# Fitting a nanobody to a DUF5678 protein

This site on a DUF5678 domain-containing protein from Streptosporangiales poses a mixed chemical problem. Its helices present greasy side chains, while charged groups and loop backbone lie nearby, so a binder must cover the former without stranding the latter. All structures and binding effects here are computed predictions, not experimental findings.

Target: MTSELAERKRALELLRTAFPDYRIVFSKGRWVAVSAGSPPEVFFAESPSRLCGQLFQAQLRAGGTVVPFRRAVPPRDGTAEAAP

Starting nanobody: QVQLVESGGGLVQAGGSLRLSCAASGRTSGITIMGWFRQAPGKEREFVAAIKWSGDFTYYADSVKGRFTISRDNAKNTVYLQMNSLKPEDTAVYYCAAISPGQSRFGRTNYNYWGQGTQVTVSS

The predicted pose of the binder on its target:
């Protein structure tokens, strides 16, 4: 029991450090991650390992993520220019 | 600007062992997490193992826990996957992946890198 809670807290700290663009919690027996984007993506997992894999894969698909909470205006300057 | 090169794949009998390597080159000092995924024919790519670049903590998929070990060599910028007690269901292309934080004109971002993959085939 106490060992399980310590492992949970440690896993949360590791996940949050590795994926700073996500809000990560353990709630109602489930591991939950919510992206900082707009619209936010929500991930549910039954274990920290599965959540880690989901987030790792999601980050790799995105290729890079802008954190919209730090900006008042959506970015669109780069996509308006004619591409080569 | 990180390049990942996998090696160590091959054909092995069930119960055998292989050690995969992923050498990182370029701007590796920014990598926060590195890991392995695999994709078997007709299946989606699945997470296998990850290691925080500092070497503090590791994560494993339940299907490989106890059989596979991920580790890091600080001097070589290389991550290893030691695969023991291999089973036919471990047959897949194994991909190395890495995430590095960065700063863009739009705020914080993560730069993502994939290797080209290395085939592991476990025969019965």
């Amino acid at each position: 029991m106490t060992s399980e809670l310590a492992e949970r807290k440690r896993a949360l700290e590791l996940l949050r450090t590795a994926f700073p663009d996500y809000r990560i919690v353990f709630s109602k027996g489930r591991w939950v991650a919510v992206s900082a984007g707009s619209p936010p993506e929500v991930f549910f997992a039954e274990s920290p390992s599965r959540l880690c894999g989901q987030l790792f894969q999601a980050q790799l698909r995105a290729g890079g993520t802008v954190v919209p909470f730090r900006r008042a205006v959506p970015p669109r300057d780069g996509t308006a220019e004619a591409a080569p | 600007q990180v390049q990942l090169v996998e090696s160590g794949g091959g054909l092995v009998q069930a119960g055998g062992s292989l050690r995969l390597s992923c050498a990182a080159s370029g701007r590796t000092s920014g990598i926060t997490i590195m890991g392995w995924f695999r994709q078997a024919p007709g299946k989606e790519r699945e997470f296998v193992a990850a290691i925080k670049w500092s070497g503090d903590f590791t994560y494993y998929a339940d299907s490989v826990k106890g059989r596979f070990t991920i580790s890091r060599d600080n001097a070589k910028n290389t991550v290893y996957l030691q695969m023991n007690s291999l089973k036919p269901e471990d047959t897949a292309v194994y991909y190395c992946a890495a995430i590095s934080p960065g700063q863009s004109r739009f705020g914080r971002t993560n730069y993502n890198y994939w290797g080209q993959g290395t085939q592991v085939t476990v025969s019965s």

Numbering is sequential along each chain, not by an antibody scheme. Every replacement is in the binder, and each mutant is made from the running best, initially the starting design.

## The CDR3 loop

Problem: Is the Y113F mutant predicted to bind more tightly than the running best?

Solution: No, predicted binding is essentially unchanged. The pose shifts, but either ring only grazes target Leu60, so the hydroxyl seems dispensable.

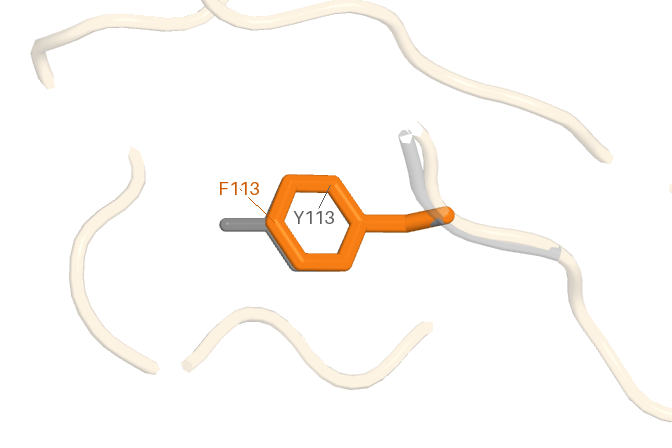
Y113F, with no target residue near enough to draw; close-ups show old side chains gray, new ones orange and target residues blue. Each close-up shows one of several predicted models, with close polar atoms joined by dashes; the text follows the consensus of the predictions, so the two can differ.

Problem: Does the Y113N mutant hold on more tightly in the model?

Solution: Seemingly not; its modelled grip stays similar. Asparagine also just brushes target Leu60, suggesting that this peripheral position needs no ring.

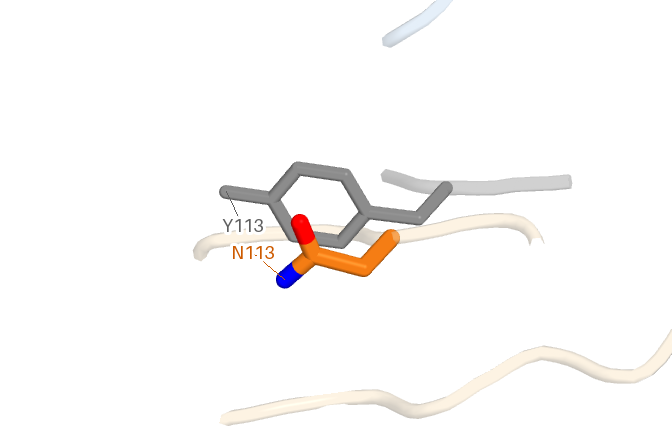
Y113N, with no target residue in range.

Problem: Is R108W + N110S expected to retain less affinity?

Solution: No, it should retain about the same. Binder Trp108, previously an unengaged arginine, meets target Pro20, as does Ser110. Asn110's hydrogen bonds to target Asp21 and Gln59 disappear, so gains and losses may cancel.

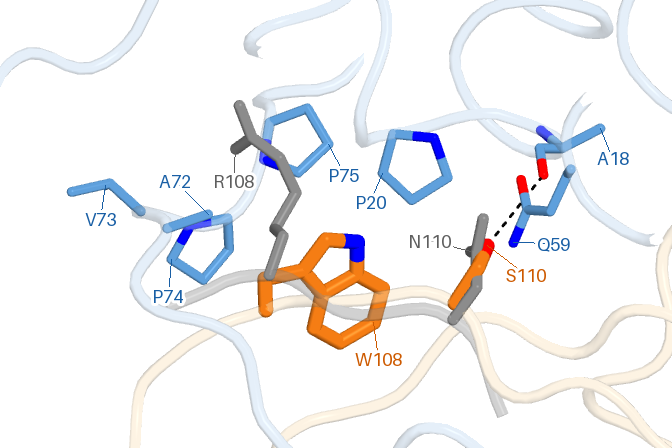
R108W + N110S near target Ala18, Pro20 and Gln59.

Problem: Could N112V weaken the predicted interaction?

Solution: Yes, it likely weakens it. Binder Asn112 hydrogen-bonds to the backbone of target Gln59 and rests against Leu60 and Gly63. The mutant cannot be placed reliably, but branched, nonpolar valine may fit poorly beside exposed backbone. The starting design remains the running best.

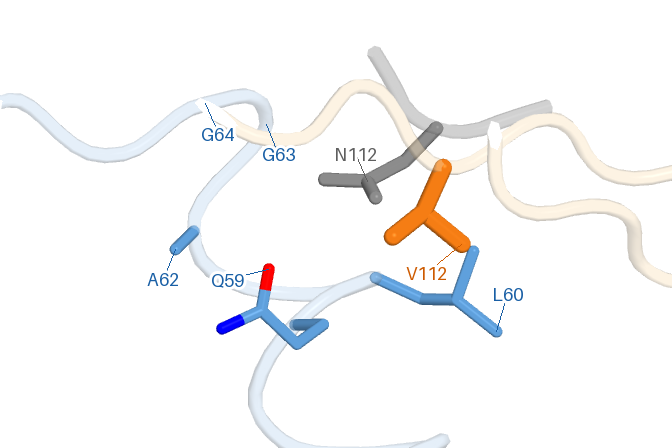
N112V beside target Gln59, Leu60 and Gly63.

## CDR2 and CDR3

Problem: Is F57N + G102R + T109S predicted to bind more tightly?

Solution: Yes, predicted binding is tighter, making this the running best. In CDR2, Asn57 keeps phenylalanine's contact with target Leu14 but loses Arg10. In CDR3, position 102 stays unengaged and Ser109 now skims target Thr65 and Val66. The shifted pose adds hydrogen bonds from binder Thr32 to target Ala18's backbone and from binder Lys52 to target Thr17. These may help, but no single replacement can be credited.

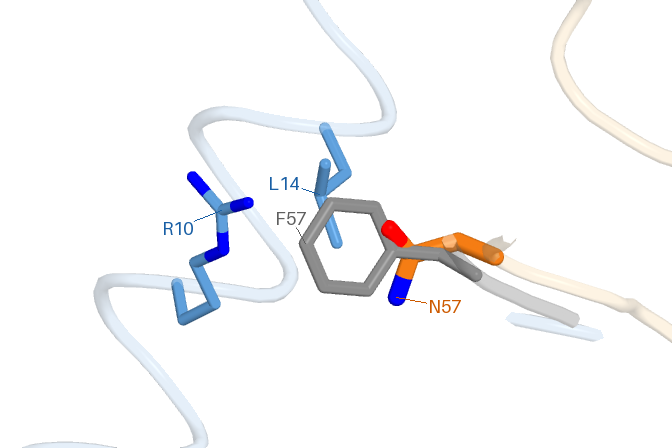
F57N with target Arg10 and Leu14.

Problem: Does K52F hold on more tightly in the model?

Solution: Seemingly yes; its modelled grip tightens, and it becomes the running best. Binder Lys52 lies against target Leu14 and Ala18 and hydrogen-bonds to Thr17. Phenylalanine gives up that bond, keeps both nonpolar contacts and reaches target Cys52. A ring probably suits this greasy patch better than a charge, even though binder Thr32 loses target Ala18.

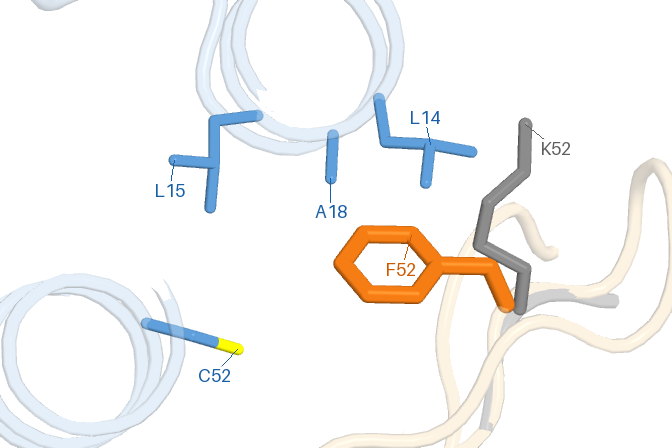
K52F among target Leu14, Leu15, Ala18 and Cys52.

Problem: Is Y59T + N110H expected to retain less affinity?

Solution: Yes, far less is predicted. Binder Tyr59 covers target Pro48, Ser49 and Cys52; threonine hydrogen-bonds to Ser49 and keeps Cys52 but leaves Pro48. Histidine loses Asn110's hydrogen bonds to target Asp21 and the Thr65 backbone. Either replacement, or both, could be responsible.

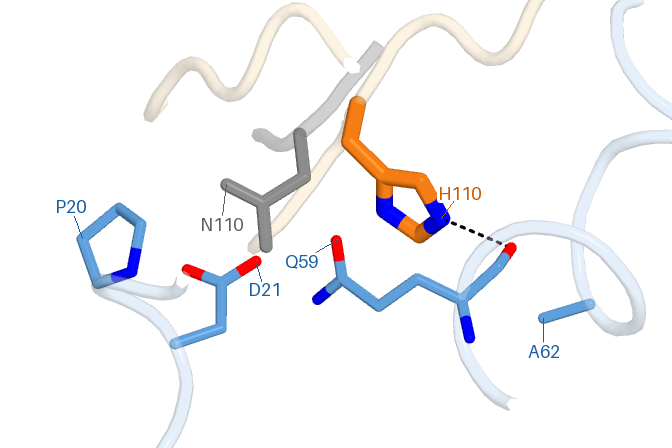
N110H near target Pro20, Asp21 and Gln59.

Problem: Could G55T + Y113K weaken the predicted interaction?

Solution: Unlikely; it should strengthen it, and both replacements join the running best. In CDR2, Thr55 meets target Leu14, where glycine made no lasting contact. Lys113, like tyrosine, only grazes target Leu60. Binder Thr32 regains target Ala18, and Phe52 adds target Leu15. Fuller coverage of this helix is a plausible cause, though neither replacement is tested alone.

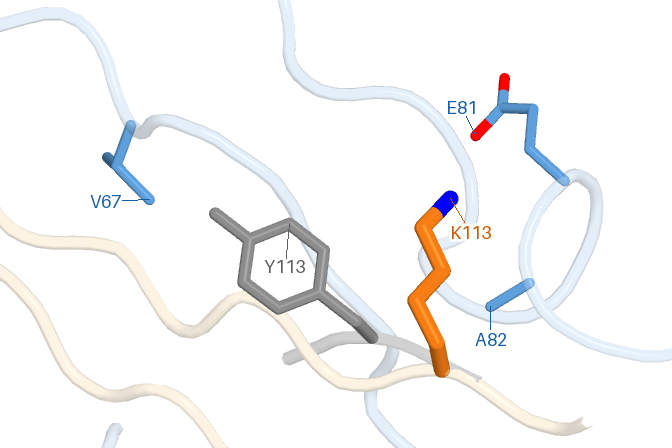
Y113K with target Val67, Glu81 and Ala82.

## The CDR3 rim and CDR1

Problem: Is Y111A predicted to bind more tightly?

Solution: No, predicted binding is essentially unchanged. Binder Tyr111 only brushes target Gly64, so trimming it to alanine apparently sacrifices little.

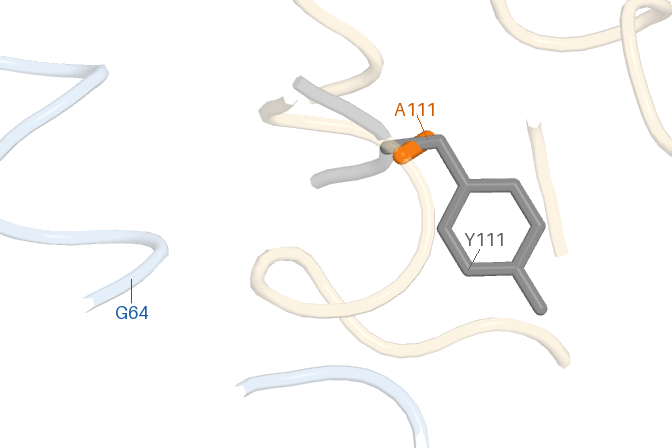
Y111A near target Gly64.

Problem: Does S104R + S109I hold on more tightly in the model?

Solution: Seemingly not; its modelled grip stays similar. Binder position 104 swaps a glancing contact with target Phe69 for one with Asp21, forming no salt bridge. Ile109 skims target Thr65, Val66 and Val67, where serine sat against Val66. Neither larger side chain finds a firm seat.

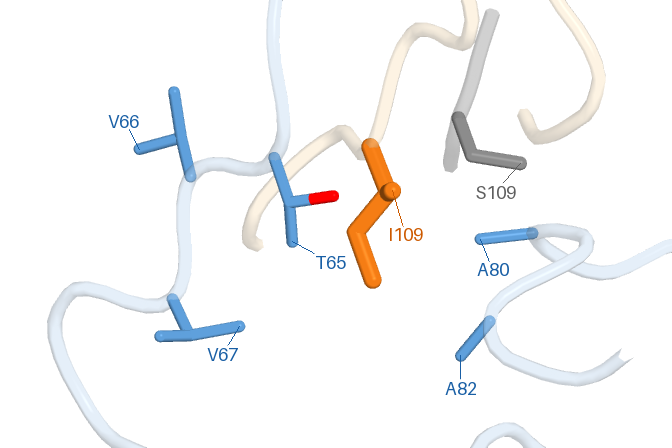
S109I beside target Thr65, Val66 and Val67.

Problem: Is I33L expected to retain less affinity?

Solution: No, it should retain about the same. Both isomers in CDR1 contact target Ala18, Phe19 and Phe56, so similar nonpolar bulk seems sufficient. Binder Thr32 loses target Ala18 without evident cost.

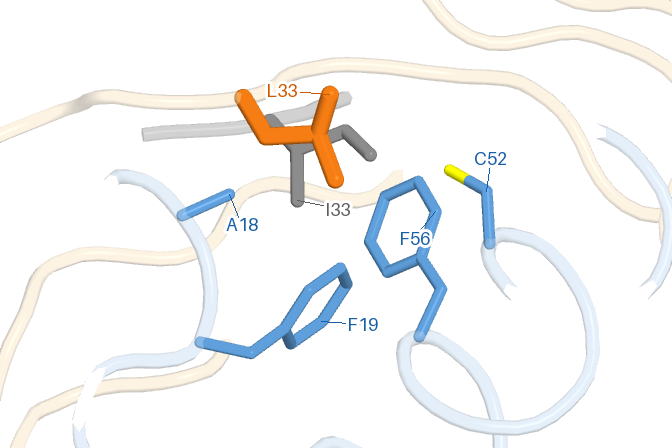
I33L against target Ala18, Phe19 and Phe56.

Problem: Could N110S weaken the predicted interaction?

Solution: Unlikely; it should stay similar. Binder Asn110 hydrogen-bonds to target Asp21 and Gln59, which serine scarcely reaches. Such bonds may gain little over bonding to water.

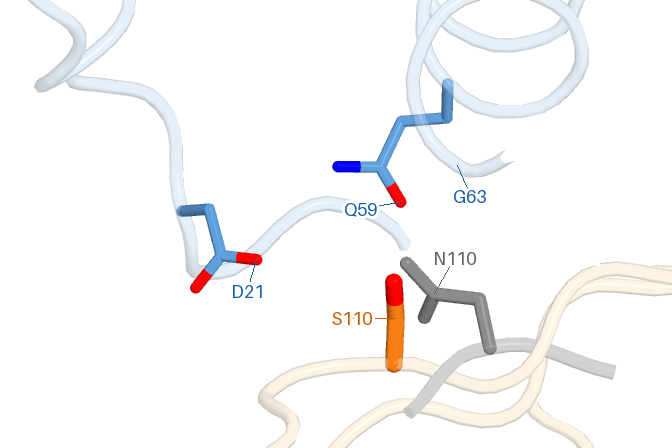
N110S near target Asp21, Gln59 and Gly63.

Problem: Is I33Y + F52S + K113H predicted to bind more tightly?

Solution: No; predicted binding is far weaker, and no reliable pose emerges. In the running best, binder Ile33 and Phe52 together cover target Leu14, Leu15, Ala18, Phe19, Cys52 and Phe56, while Lys113 is peripheral. Tyrosine may crowd that patch and serine leave it bare, but their effects cannot be separated.

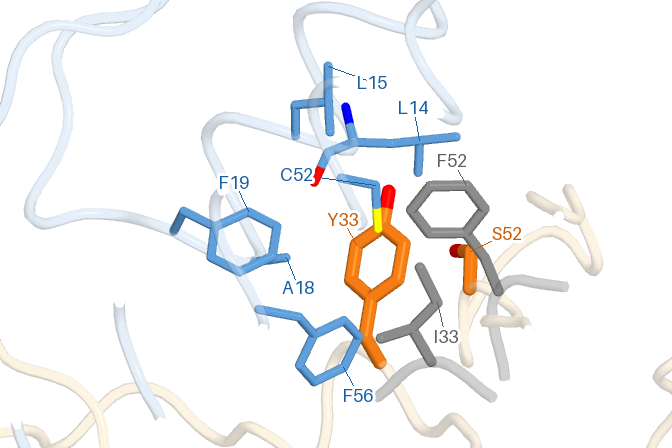
I33Y + F52S with target Leu14, Leu15, Ala18, Phe19, Cys52 and Phe56.

Problem: Does S29D hold on more tightly in the model?

Solution: Seemingly not; its modelled grip stays similar. Neither side chain at this CDR1 position engages the target, so the added charge probably faces water.

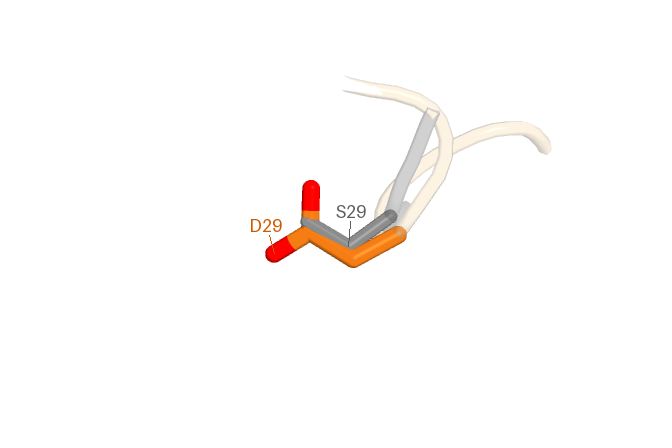
S29D, with no target residue close enough to show.

## Contacts across the three loops

Problem: Is Y59F + R108P + Y111D expected to retain less affinity?

Solution: Yes, less is predicted. Binder Phe59 keeps tyrosine's partners and adds target Leu15. Pro108 loses arginine's light contacts with target Asp21 and Thr65 through Val67, and Asp111 leaves Gly64. Binder Thr32 and Ile33 also lose target Ala18. This mutant alone cannot assign the blame.

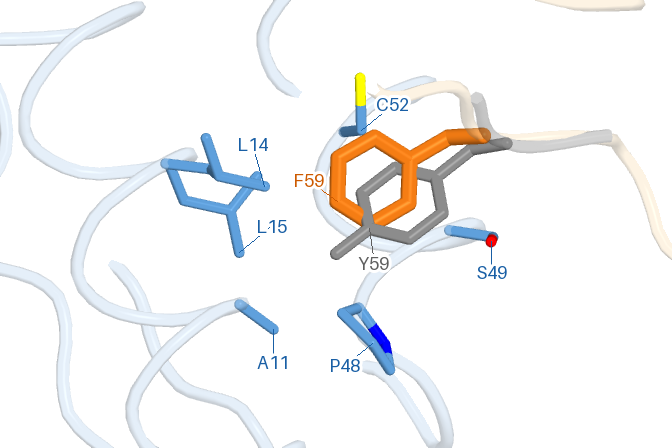
Y59F with target Leu15, Pro48, Ser49 and Cys52.

Problem: Could Y59F alone weaken the predicted interaction?

Solution: Yes, it likely weakens it, so it could account for the previous loss. The ring again adds target Leu15, while binder Thr32 and Ile33 lose target Ala18. Tyrosine's hydroxyl may help position the binder, but it has no identified hydrogen bond to the target in the running best, so the contacts give no full explanation.

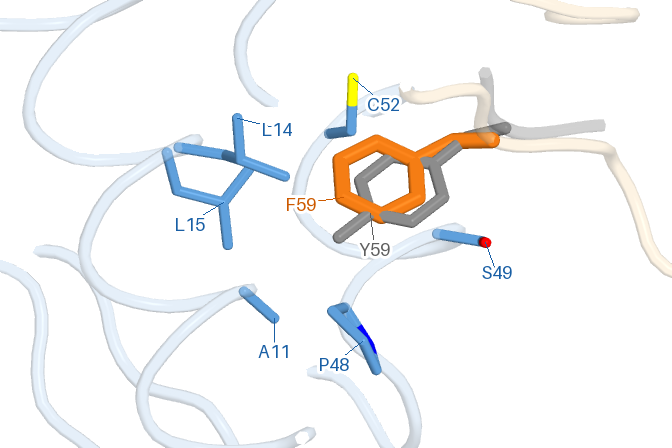
Y59F among target Ala11, Leu15, Pro48 and Cys52.

Problem: Is T32I + I33L + N110S predicted to bind more tightly?

Solution: No, predicted binding is essentially unchanged. Binder Ile32 trades threonine's hydrogen bond to target Ala18's backbone for contact with Thr17. Leu33 keeps target Phe19 and Phe56 but loses Ala18, and Ser110 drops asparagine's hydrogen bonds. Binder Asn112 also loses its bond to target Gln59, suggesting that none of these bonds is indispensable.

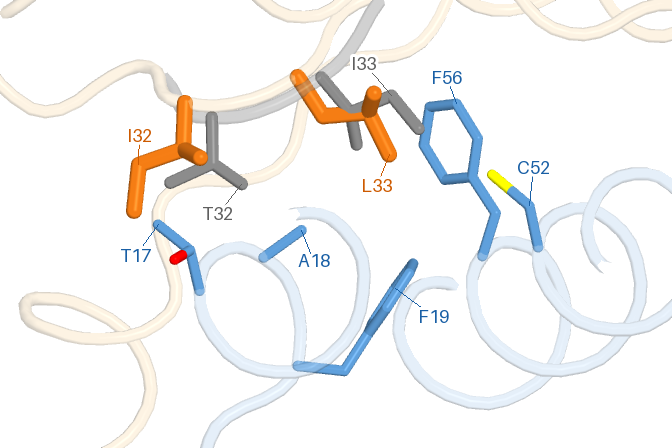
T32I + I33L beside target Thr17, Ala18, Phe19 and Phe56.

Problem: Does F106T hold on more tightly in the model?

Solution: Seemingly not; its modelled grip stays similar. Binder Phe106 in CDR3 shares a backbone hydrogen bond with target Phe69, which the mutant loses. A new contact between binder Tyr111 and target Val66 may compensate.

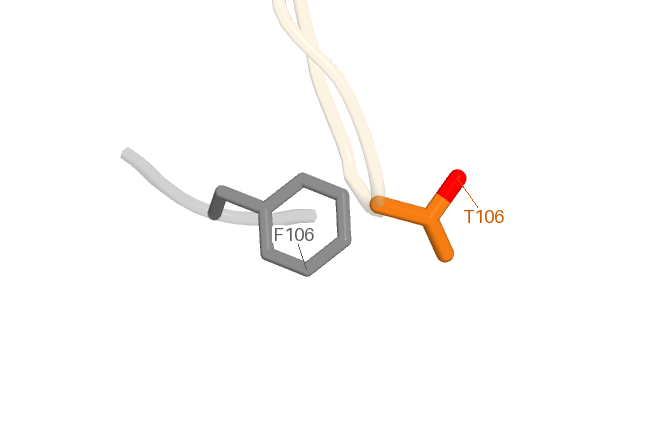
F106T, with no target residue in range.

## What the target wants

The overall best design carries K52F + G55T + F57N + G102R + T109S + Y113K. It is predicted to bind far better than the starting design, with moderate confidence in the modelled interface.

Final nanobody: QVQLVESGGGLVQAGGSLRLSCAASGRTSGITIMGWFRQAPGKEREFVAAIFWSTDNTYYADSVKGRFTISRDNAKNTVYLQMNSLKPEDTAVYYCAAISPRQSRFGRSNYNKWGQGTQVTVSS

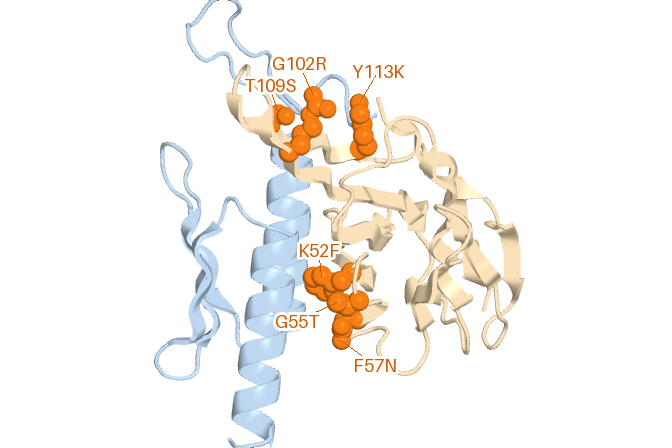
The final complex, with the target pale blue, the binder pale orange and side chains that differ from the start as orange spheres.

The predictions favor nonpolar coverage of the target's helices. Binder Phe37, Phe47, Ala97, Ile99 and Trp114, never varied here, surround target Phe56 and Leu60. On the binder, position 33 accepts isoleucine or leucine, and position 52 prefers phenylalanine to lysine against target Leu14, Leu15, Ala18 and Cys52. Small polar Thr55 and Asn57 fit beside target Leu14, though each arrives with other replacements.

The predictions also favor keeping binder Tyr59 over target Pro48, Ser49 and Cys52, and Asn112 beside the backbone of target Gln59 and Gly63. Binder positions 29, 106, 111 and 113 tolerate change, and 110 accepts serine. The replacements to avoid are Y59F and N112V, along with the combinations Y59T + N110H and I33Y + F52S + K113H.